The target is a DUF1823 family protein from an unclassified Synechococcus.

Target sequence: MKDELLWQILDGGLEDHLVCELIWERLGYLQAADLVWQAGPATPPEWSKAYPIAPDFIAERAPTVMLTRSIPTAYKQLLKEELGFKGYQINQLVPRLTRRATAVSWLLAWRKTKDGPVGSINK

Starting nanobody, numbered sequentially along the chain: QVQLQESGGGLVQPGGSLRLSCTASESVYDPLSMGWYRQISGKERELVARIYLERGTADYSDSVKGRFTITRDNTKNTVYLQMNSLKRGDTAVYYCNARVIEGSSLQQIWGQGTQVTVSS

A model of the two together, with the target as the first chain:
């Protein structure tokens, strides 16, 4: 996943649904015939138990909190370290943008884990 | 522009096997998923198999599960559909599909299709 795409997400680009799909497929969710994403065999048990139907990480606070908690402590600064992101301005501190920053932080942690030693994203 | 080229279709007897290939025109292409759809004559195009390229997980329609296997090569520009235990009901035009992010939106790319005919 390229830095350009991650910046588009931070800047409010990409549709909210597509941002969610990037996370859903990495969590092993599968798209059913009715366009509903459901937990699959590769979905971690804590996710499949809490969200058998894929959650909306942009519209809903609780799934975003769980997403944040799943980021290993070693990777919690990747927005700054990898993208140079300095944070939003005060007038940008709205749920849609702040949850997109959480989404990008999680995607960076996923990228970092996949580029390093074999392992899963856990607390 | 990325194009998808299918190959490997043909005529086969019931119980036989075929392997379809789908090659993207550009080797640095990185889609979200690639897959195979089929259109049985007189019916709507339907999903057969999909592979999500980030995790390498695959999903199959119930009608082909256990008989068909989707895989990809190491370069990410070619996917294969191994079709075993073919039945007359598998006769269709098979289309390769790729889902990619272009700009700020999802785009779907389709191949031209390859005919698979299962007949004695």
């Amino acid at each position: 996943m390229k830095d350009e795409l991650l910046w588009q997400i931070l800047d409010g680009g990409l549709e909210d649904h597509l941002v969610c799909e990037l996370i859903w497929e990495r969590l092993g969710y599968l798209q059913a015939a009715d366009l509903v994403w459901q937990a699959g065999p590769a979905t971690p048990p804590e996710w499949s138990k809490a969200y058998p139907i894929a959650p909306d990480f942009i519209a809903e606070r609780a799934p975003t909190v769980m997403l944040t908690r799943s980021i290993p402590t070693a990777y919690k600064q990747l927005l700054k370290e990898e993208l140079g992101f300095k944070g939003y301005q005060i007038n940008q501190l709205v749920p849609r943008l702040t949850r997109r920053a959480t989404a990008v932080s999680w995607l960076l942690a996923w990228r970092k884990t996949k580029d390093g030693p074999v392992g899963s994203i856990n607390k | 522009q990325v194009q998808l080229q299918e190959s490997g279709g043909g005529l086969v007897q019931p119980g036989g096997s075929l392997r379809l290939s789908c090659t993207a025109s550009e080797s640095v292409y990185d889609p979200l998923s690639m897959g195979w759809y089929r259109q049985i004559s007189g019916k709507e195009r339907e999903l057969v198999a999909r592979i999500y390229l980030e995790r390498g997980t695959a999903d199959y329609s119930d009608s082909v599960k256990g008989r068909f296997t989707i895989t990809r090569d190491n370069t990410k520009n070619t996917v294969y559909l191994q079709m075993n235990s073919l039945k007359r009901g598998d006769t269709a035009v098979y289309y390769c599909n790729a889902r990619v992010i272009e700009g700020s939106s999802l785009q779907q790319i389709w191949g031209q299709g390859t005919q698979v005919t299962v007949s004695s």

All structures and binding outcomes here are computed predictions, with no experiment behind them.

## Candidate 1: Y52H

Q: Is Y52H, in CDR2, a substitution I'd regret ordering?

A: Probably; predicted binding gets far worse, and the starting design stays. The binder's Tyr52 rests against target Leu30 and Trp37 and hydrogen-bonds to the backbone of target Gln31. With histidine, no reliable bound structure emerges. Its smaller, more polar ring may be unable to provide the same packing and reach.

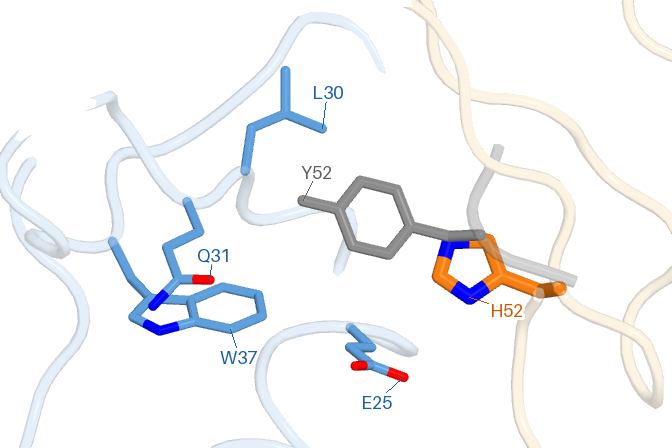
Y52H near target Glu25, Leu30, Gln31 and Trp37, with the old side chain gray, the new one orange and target residues blue. Each close-up shows one of several predicted models, with close polar atoms joined by dashes; the text counts only contacts that most of the models share.

## Candidate 2: L32F

Q: What does L32F, in CDR1, do to binding?

A: It impairs predicted binding and is dropped. The binder's Leu32 touches target Leu22, while phenylalanine also reaches target Glu21, Glu25 and Trp37. Broader contact need not mean a better fit, and the rigid ring may crowd the two glutamates.

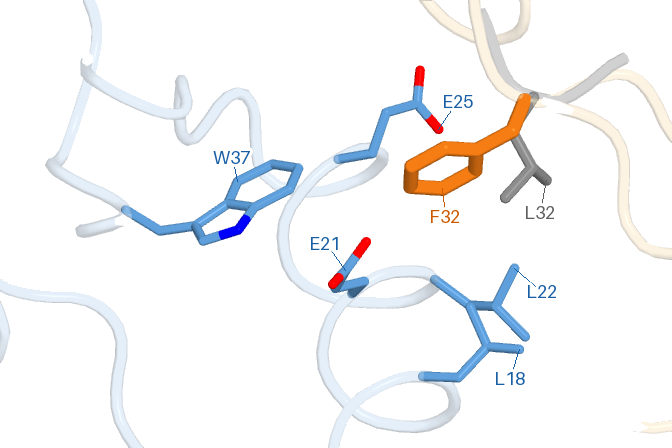
L32F beside target Leu18, Glu21, Leu22, Glu25 and Trp37.

## Candidate 3: R55T

Q: Plainly, does R55T in CDR2 help or harm binding?

A: It harms modelled binding, so arginine stays. The binder's Arg55 lies against target Arg26 and Trp110 and hydrogen-bonds to the Arg26 backbone. Threonine keeps the Trp110 contact but shifts its other packing and its hydrogen bond to target Glu25.

New hydrogen bonds appear elsewhere, but binder Tyr52 loses its contact with target Leu30 and its bond to Gln31, and binder Glu54 stops packing against target Arg26. These CDR2 losses seem to outweigh the gains.

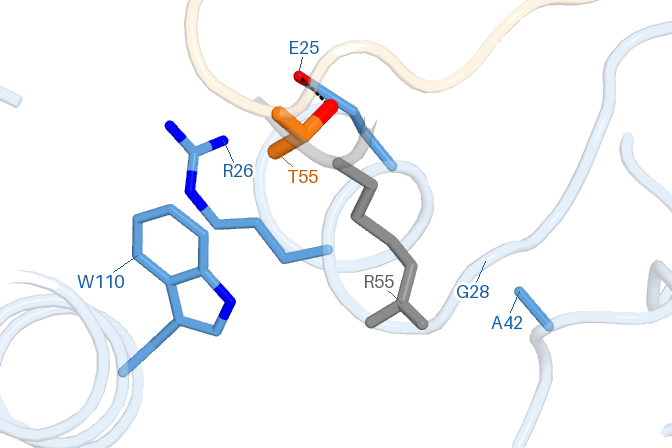
R55T with target Glu25, Arg26, Gly28, Ala42 and Trp110.

## Candidate 4: D30Y

Q: Does D30Y, in CDR1, make this a better binder?

A: Yes, it is predicted to, and this becomes the best design so far. The binder's Asp30 has no lasting contact with the target. Tyrosine settles against target Met1 and Leu5 and hydrogen-bonds to target Arg26. A large ring with a polar tip plausibly suits this patch, where nonpolar side chains sit beside a charged one.

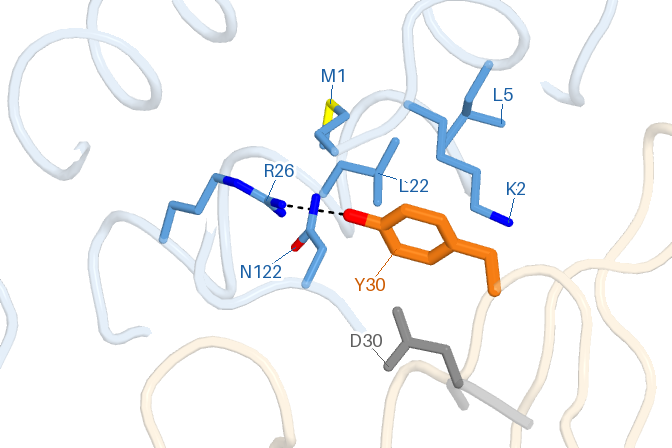
D30Y near target Met1, Leu5, Leu22 and Arg26, with the old binder overlaid on the new pose.

## Candidate 5: I101W

Q: Would I regret ordering I101W, in CDR3?

A: Probably; computed binding falls far below that of the D30Y design, so isoleucine stays. The binder's Ile101 nestles against target Leu5 and Leu18. The tryptophan variant cannot be placed on the target with confidence, which suggests that its double ring is too bulky for this spot.

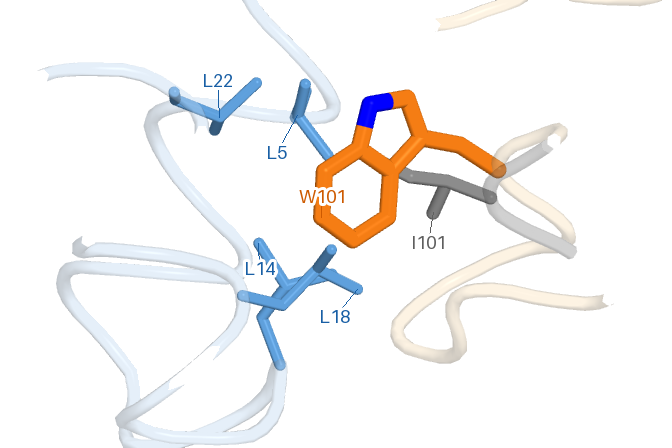
I101W overlaid on the earlier design's pose, near target Leu5, Leu14, Leu18 and Leu22.

## Candidate 6: L32F with Tyr30

Q: What does L32F do to binding now that the binder carries Tyr30?

A: It severely impairs predicted binding and is dropped again. Here the binder's Leu32 only grazes target Leu18, Glu21, Leu22 and Glu25. Phenylalanine presses against target Glu21, Leu22, Glu25 and Trp37, while the backbone hydrogen bond between binder Ser104 and target Glu15 disappears. Extra bulk in CDR1 may shift the binder enough to disturb CDR3.

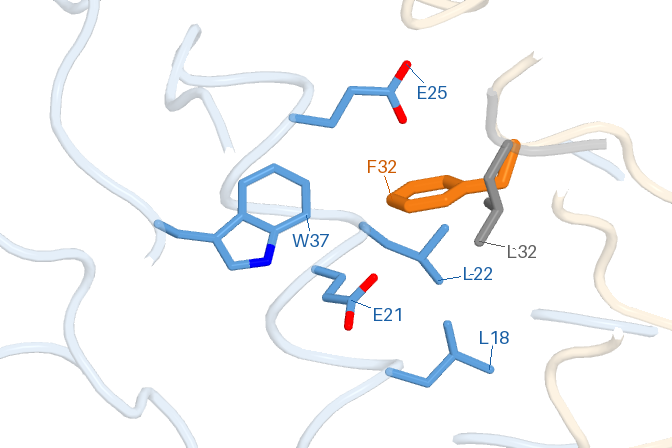
L32F among target Leu18, Glu21, Leu22, Glu25 and Trp37.

## Candidate 7: V100A

Q: Does V100A, in CDR3, help or harm binding?

A: It helps predicted binding, and the best design so far now carries both D30Y and V100A. Neither valine nor alanine makes steady contact with the target, so no direct contact explains the gain.

Elsewhere, binder Tyr29 gains packing and a backbone hydrogen bond with target Lys2, and binder Tyr30 reaches target Leu22, although binder Ile101 loses target Leu18. The smaller side chain may let the loops settle differently.

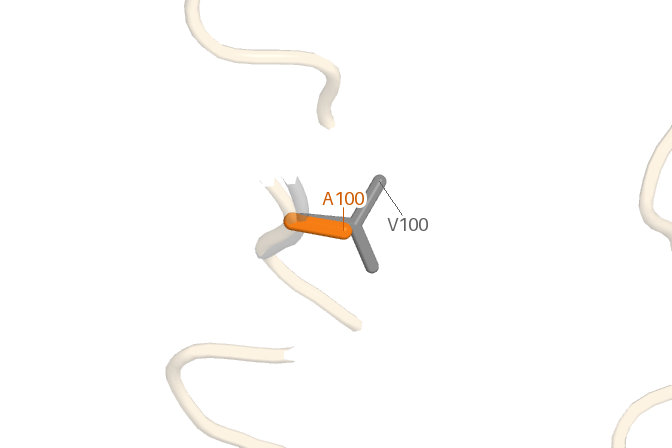
V100A, with no target residue near enough to be drawn.

## Candidate 8: I101F

Q: Does I101F make this a better binder?

A: No, the prediction is a far worse one, and it is set aside. In the best design so far, Ile101 of CDR3 contacts target Leu5 and Leu14. Phenylalanine, like tryptophan, yields no trustworthy bound structure. Both rings are hydrophobic, so size and shape probably matter at this leucine patch as well.

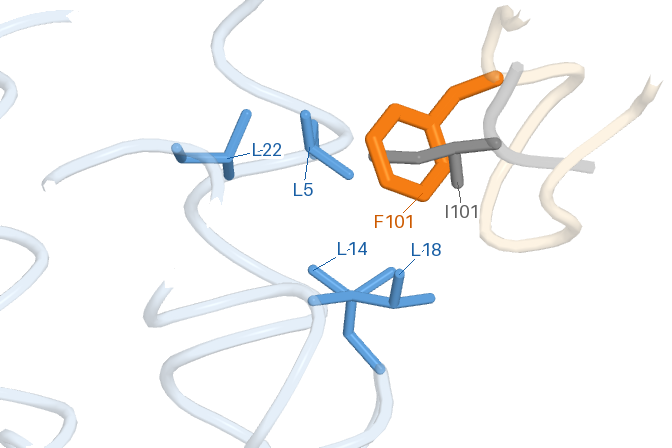
I101F near target Leu5, Leu14, Leu18 and Leu22.

## Candidate 9: Y30E

Q: Is Y30E something I'd regret ordering?

A: Probably; modelled binding gets worse, so tyrosine stays. The binder's Tyr30 covers target Met1, Leu5 and Leu22 and hydrogen-bonds to Arg26. Glutamate forms a salt bridge with that arginine but retains only the Leu5 packing.

Binder Tyr29 also loses its hydrogen bond to target Lys2, and binder Arg50 and Tyr52 stop packing against target Gln31. The charge pair apparently cannot repay these losses.

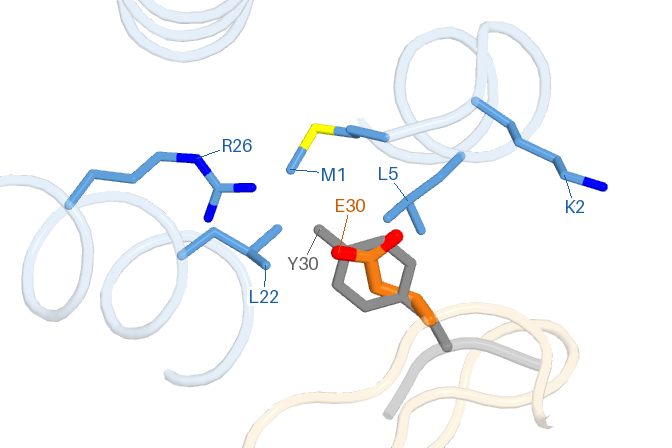
Y30E with target Met1, Lys2, Leu5, Leu22 and Arg26.

## Candidate 10: S104T

Q: What does S104T, in CDR3, do to binding?

A: It leaves predicted binding about the same and is not carried forward. The binder's Ser104 forms a backbone-to-backbone hydrogen bond with target Glu15. Threonine preserves it and adds contact with target Gly13 and Leu14, to no evident benefit.

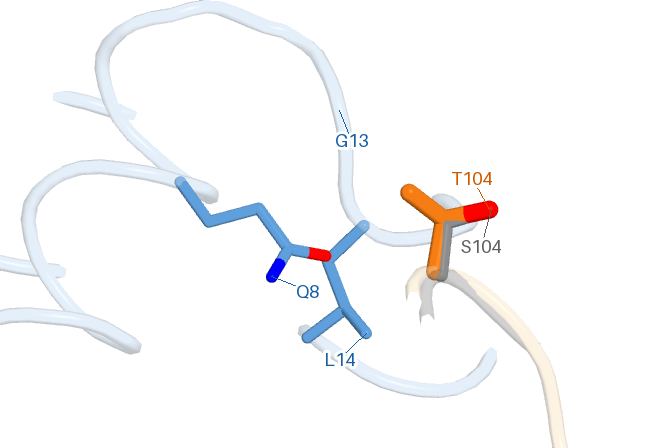
S104T beside target Gln8, Gly13 and Leu14.

## Candidate 11: Y52F

Q: Put plainly, does Y52F help or harm binding?

A: It greatly harms computed binding, so tyrosine stays. The binder's Tyr52 contacts target Glu25, Leu30, Gln31 and Trp37. Phenylalanine, which lacks only the hydroxyl, loses both the packing against Gln31 and the hydrogen bond to its backbone, while keeping the rest.

Backbone hydrogen bonds from binder Tyr29, Arg55 and Ser104 to the target vanish too. Taken with the histidine result, this suggests that a well-placed hydroxyl helps hold all three loops in register.

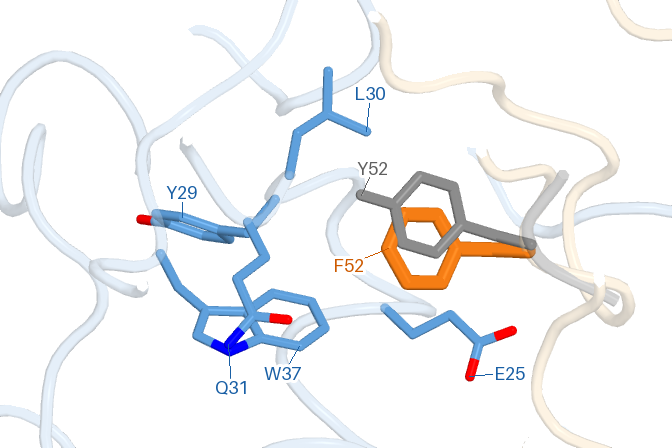
Y52F near target Glu25, Tyr29, Leu30, Gln31 and Trp37.

## Candidate 12: S104A

Q: Does S104A make this a better binder?

A: No, it is predicted to be much the same, and serine stays. The binder's Ala104 keeps the hydrogen bond to target Glu15. That bond uses only backbone atoms, which probably explains why serine, threonine and alanine fare alike.

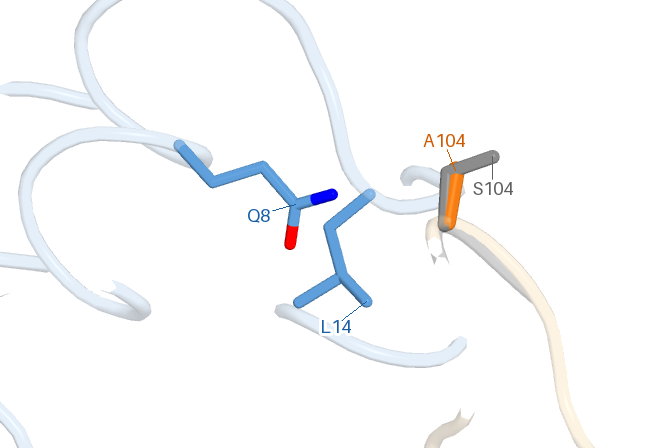
S104A beside target Gln8 and Leu14.

## Candidate 13: L32A

Q: Would I regret ordering L32A?

A: Probably; expected binding gets far worse, so leucine stays. The binder's Leu32 merely brushes target Leu18, Glu21, Leu22 and Glu25, yet trimming it to alanine leaves no dependable model of the complex. Since the larger phenylalanine also fares poorly, leucine may fill a space of limited size or support the shape of CDR1.

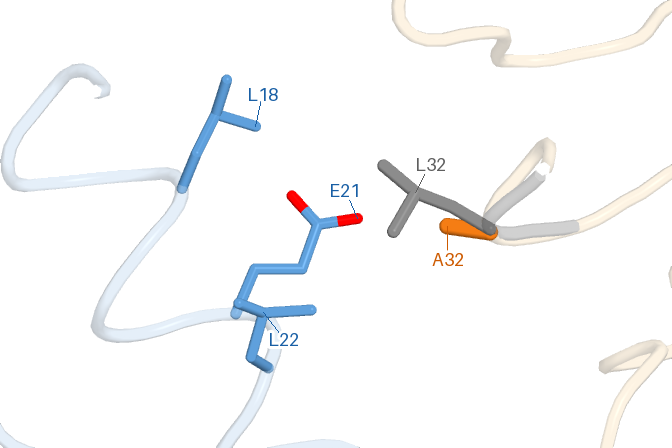
L32A overlaid on the earlier design's pose, near target Leu18, Glu21 and Leu22.

## Candidate 14: L106W

Q: How does L106W, in CDR3, affect binding?

A: It impairs modelled binding and is dropped. The binder's Leu106 sits against target Leu18, whereas tryptophan only skims target Leu18 and Asp34. Binder Tyr30 also loses target Leu22, and binder Ile101 loses target Leu14. The larger ring appears to fit poorly and loosen other hydrophobic contacts.

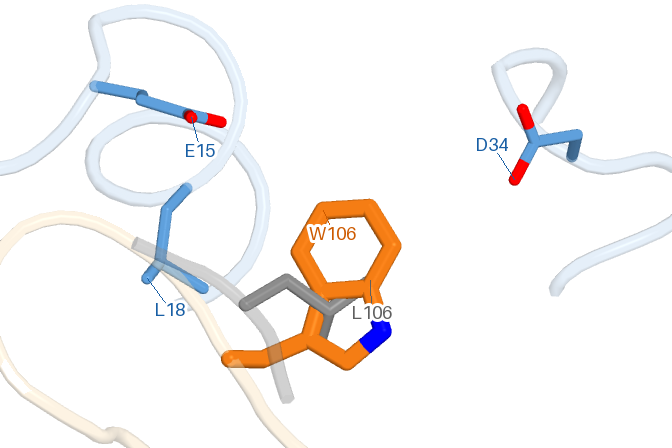
L106W with target Glu15, Leu18 and Asp34.

## Candidate 15: Y30N

Q: Does Y30N help or harm binding?

A: It harms predicted binding badly, so tyrosine stays. Asparagine makes only glancing contact with target Leu5, giving up tyrosine's contacts with target Met1, Leu22 and Arg26. Binder Arg50 gains a salt bridge to target Asp34, but it and binder Tyr52 stop packing against target Gln31, and binder Tyr29 loses its bond to target Lys2. Like the original aspartate, asparagine seems too short to span this patch.

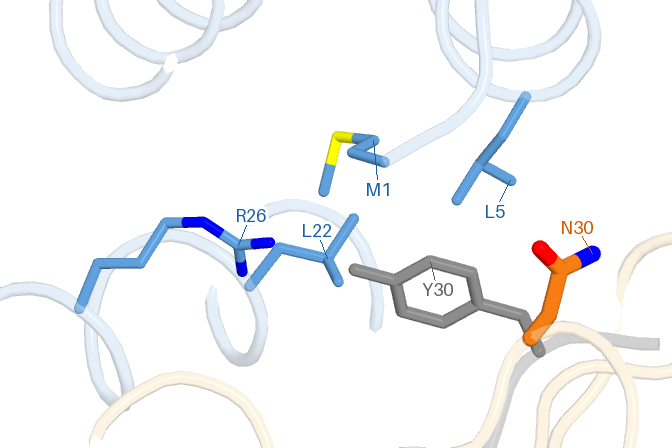
Y30N near target Met1, Leu5, Leu22 and Arg26.

## Candidate 16: E54A

Q: Does E54A, in CDR2, make this a better binder?

A: No, it is predicted to be a worse one, and glutamate stays. The binder's Glu54 forms salt bridges with target Arg26 and Lys114 and a hydrogen bond with Trp110. Alanine loses these and a backbone hydrogen bond to Lys114, keeping the backbone bond to target Glu25 and the packing against Glu25 and Arg26.

Binder Tyr29 also stops packing against target Lys2, as do binder Arg50 and Tyr52 against target Gln31. Removing the acid from this positively charged site is the likely cause.

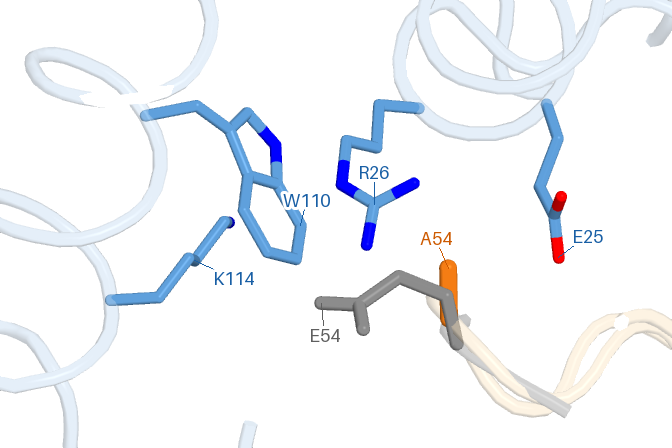
E54A with target Glu25, Arg26, Trp110 and Lys114.

## Candidate 17: S105D

Q: Is S105D, in CDR3, a substitution I'd regret ordering?

A: Probably; computed binding gets far worse, so serine stays. The binder's Ser105 lightly touches target Glu15 and Leu18. Aspartate puts a negative charge close to that glutamate, and the two probably repel.

Binder Ser104 and Arg55 lose their backbone hydrogen bonds to target Glu15 and Glu25, respectively, and binder Tyr52 stops packing against target Gln31. Binder Ile101 regains target Leu18, but that does not appear to compensate.

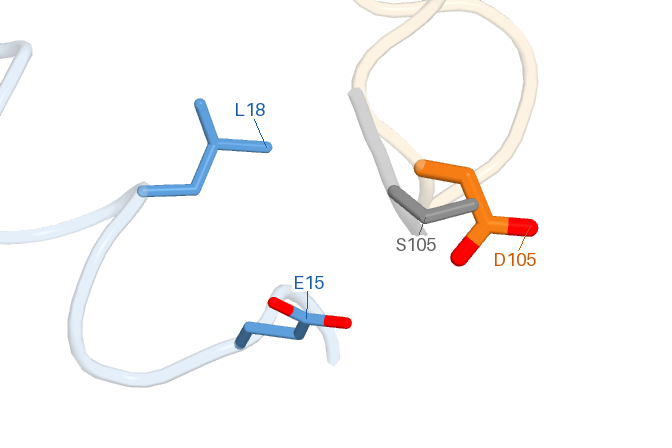
S105D beside target Glu15 and Leu18.

## The best design and what the target favors

The best design overall carries D30Y and V100A. It is predicted to bind far better than the starting nanobody, with a confidently modelled interface.

Final sequence: QVQLQESGGGLVQPGGSLRLSCTASESVYYPLSMGWYRQISGKERELVARIYLERGTADYSDSVKGRFTITRDNTKNTVYLQMNSLKRGDTAVYYCNARAIEGSSLQQIWGQGTQVTVSS

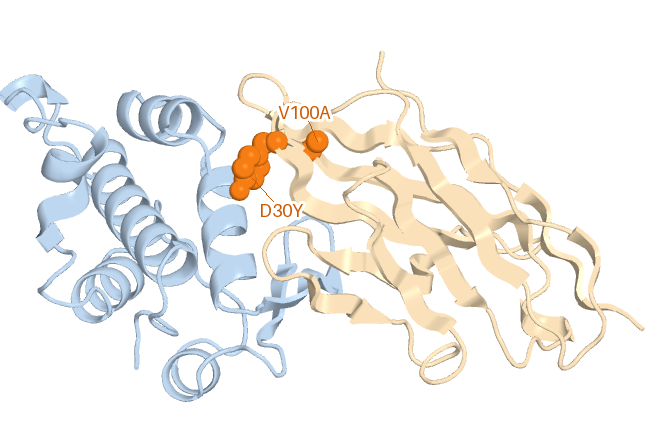
The whole final complex, with the target pale blue, the binder pale orange and the D30Y and V100A side chains as orange spheres.

In CDR1, the predictions favor tyrosine at binder position 30, covering target Met1, Leu5 and Leu22 while hydrogen-bonding to Arg26. Binder Tyr29 adds contact with target Lys2 and Glu4, and position 32 prefers a medium-sized leucine.

In CDR2, they favor binder Tyr52 with its hydroxyl at the backbone of target Gln31, an acid at position 54 to meet target Arg26 and Lys114, and arginine at 55 alongside target Glu25 and Arg26.

In CDR3, they favor alanine over valine at binder position 100, and the aliphatic Ile101 and Leu106 against target Leu5, Leu14 and Leu18. Binder Arg99 pairs with target Glu21, though no substitution tests it. Position 104 bonds through its backbone and accepts serine, threonine or alanine.

The predictions argue against aromatic rings at binder positions 32, 101 and 106, against trimming the side chains at 30, 32, 52, 54 or 55, and against a negative charge at 105, next to target Glu15.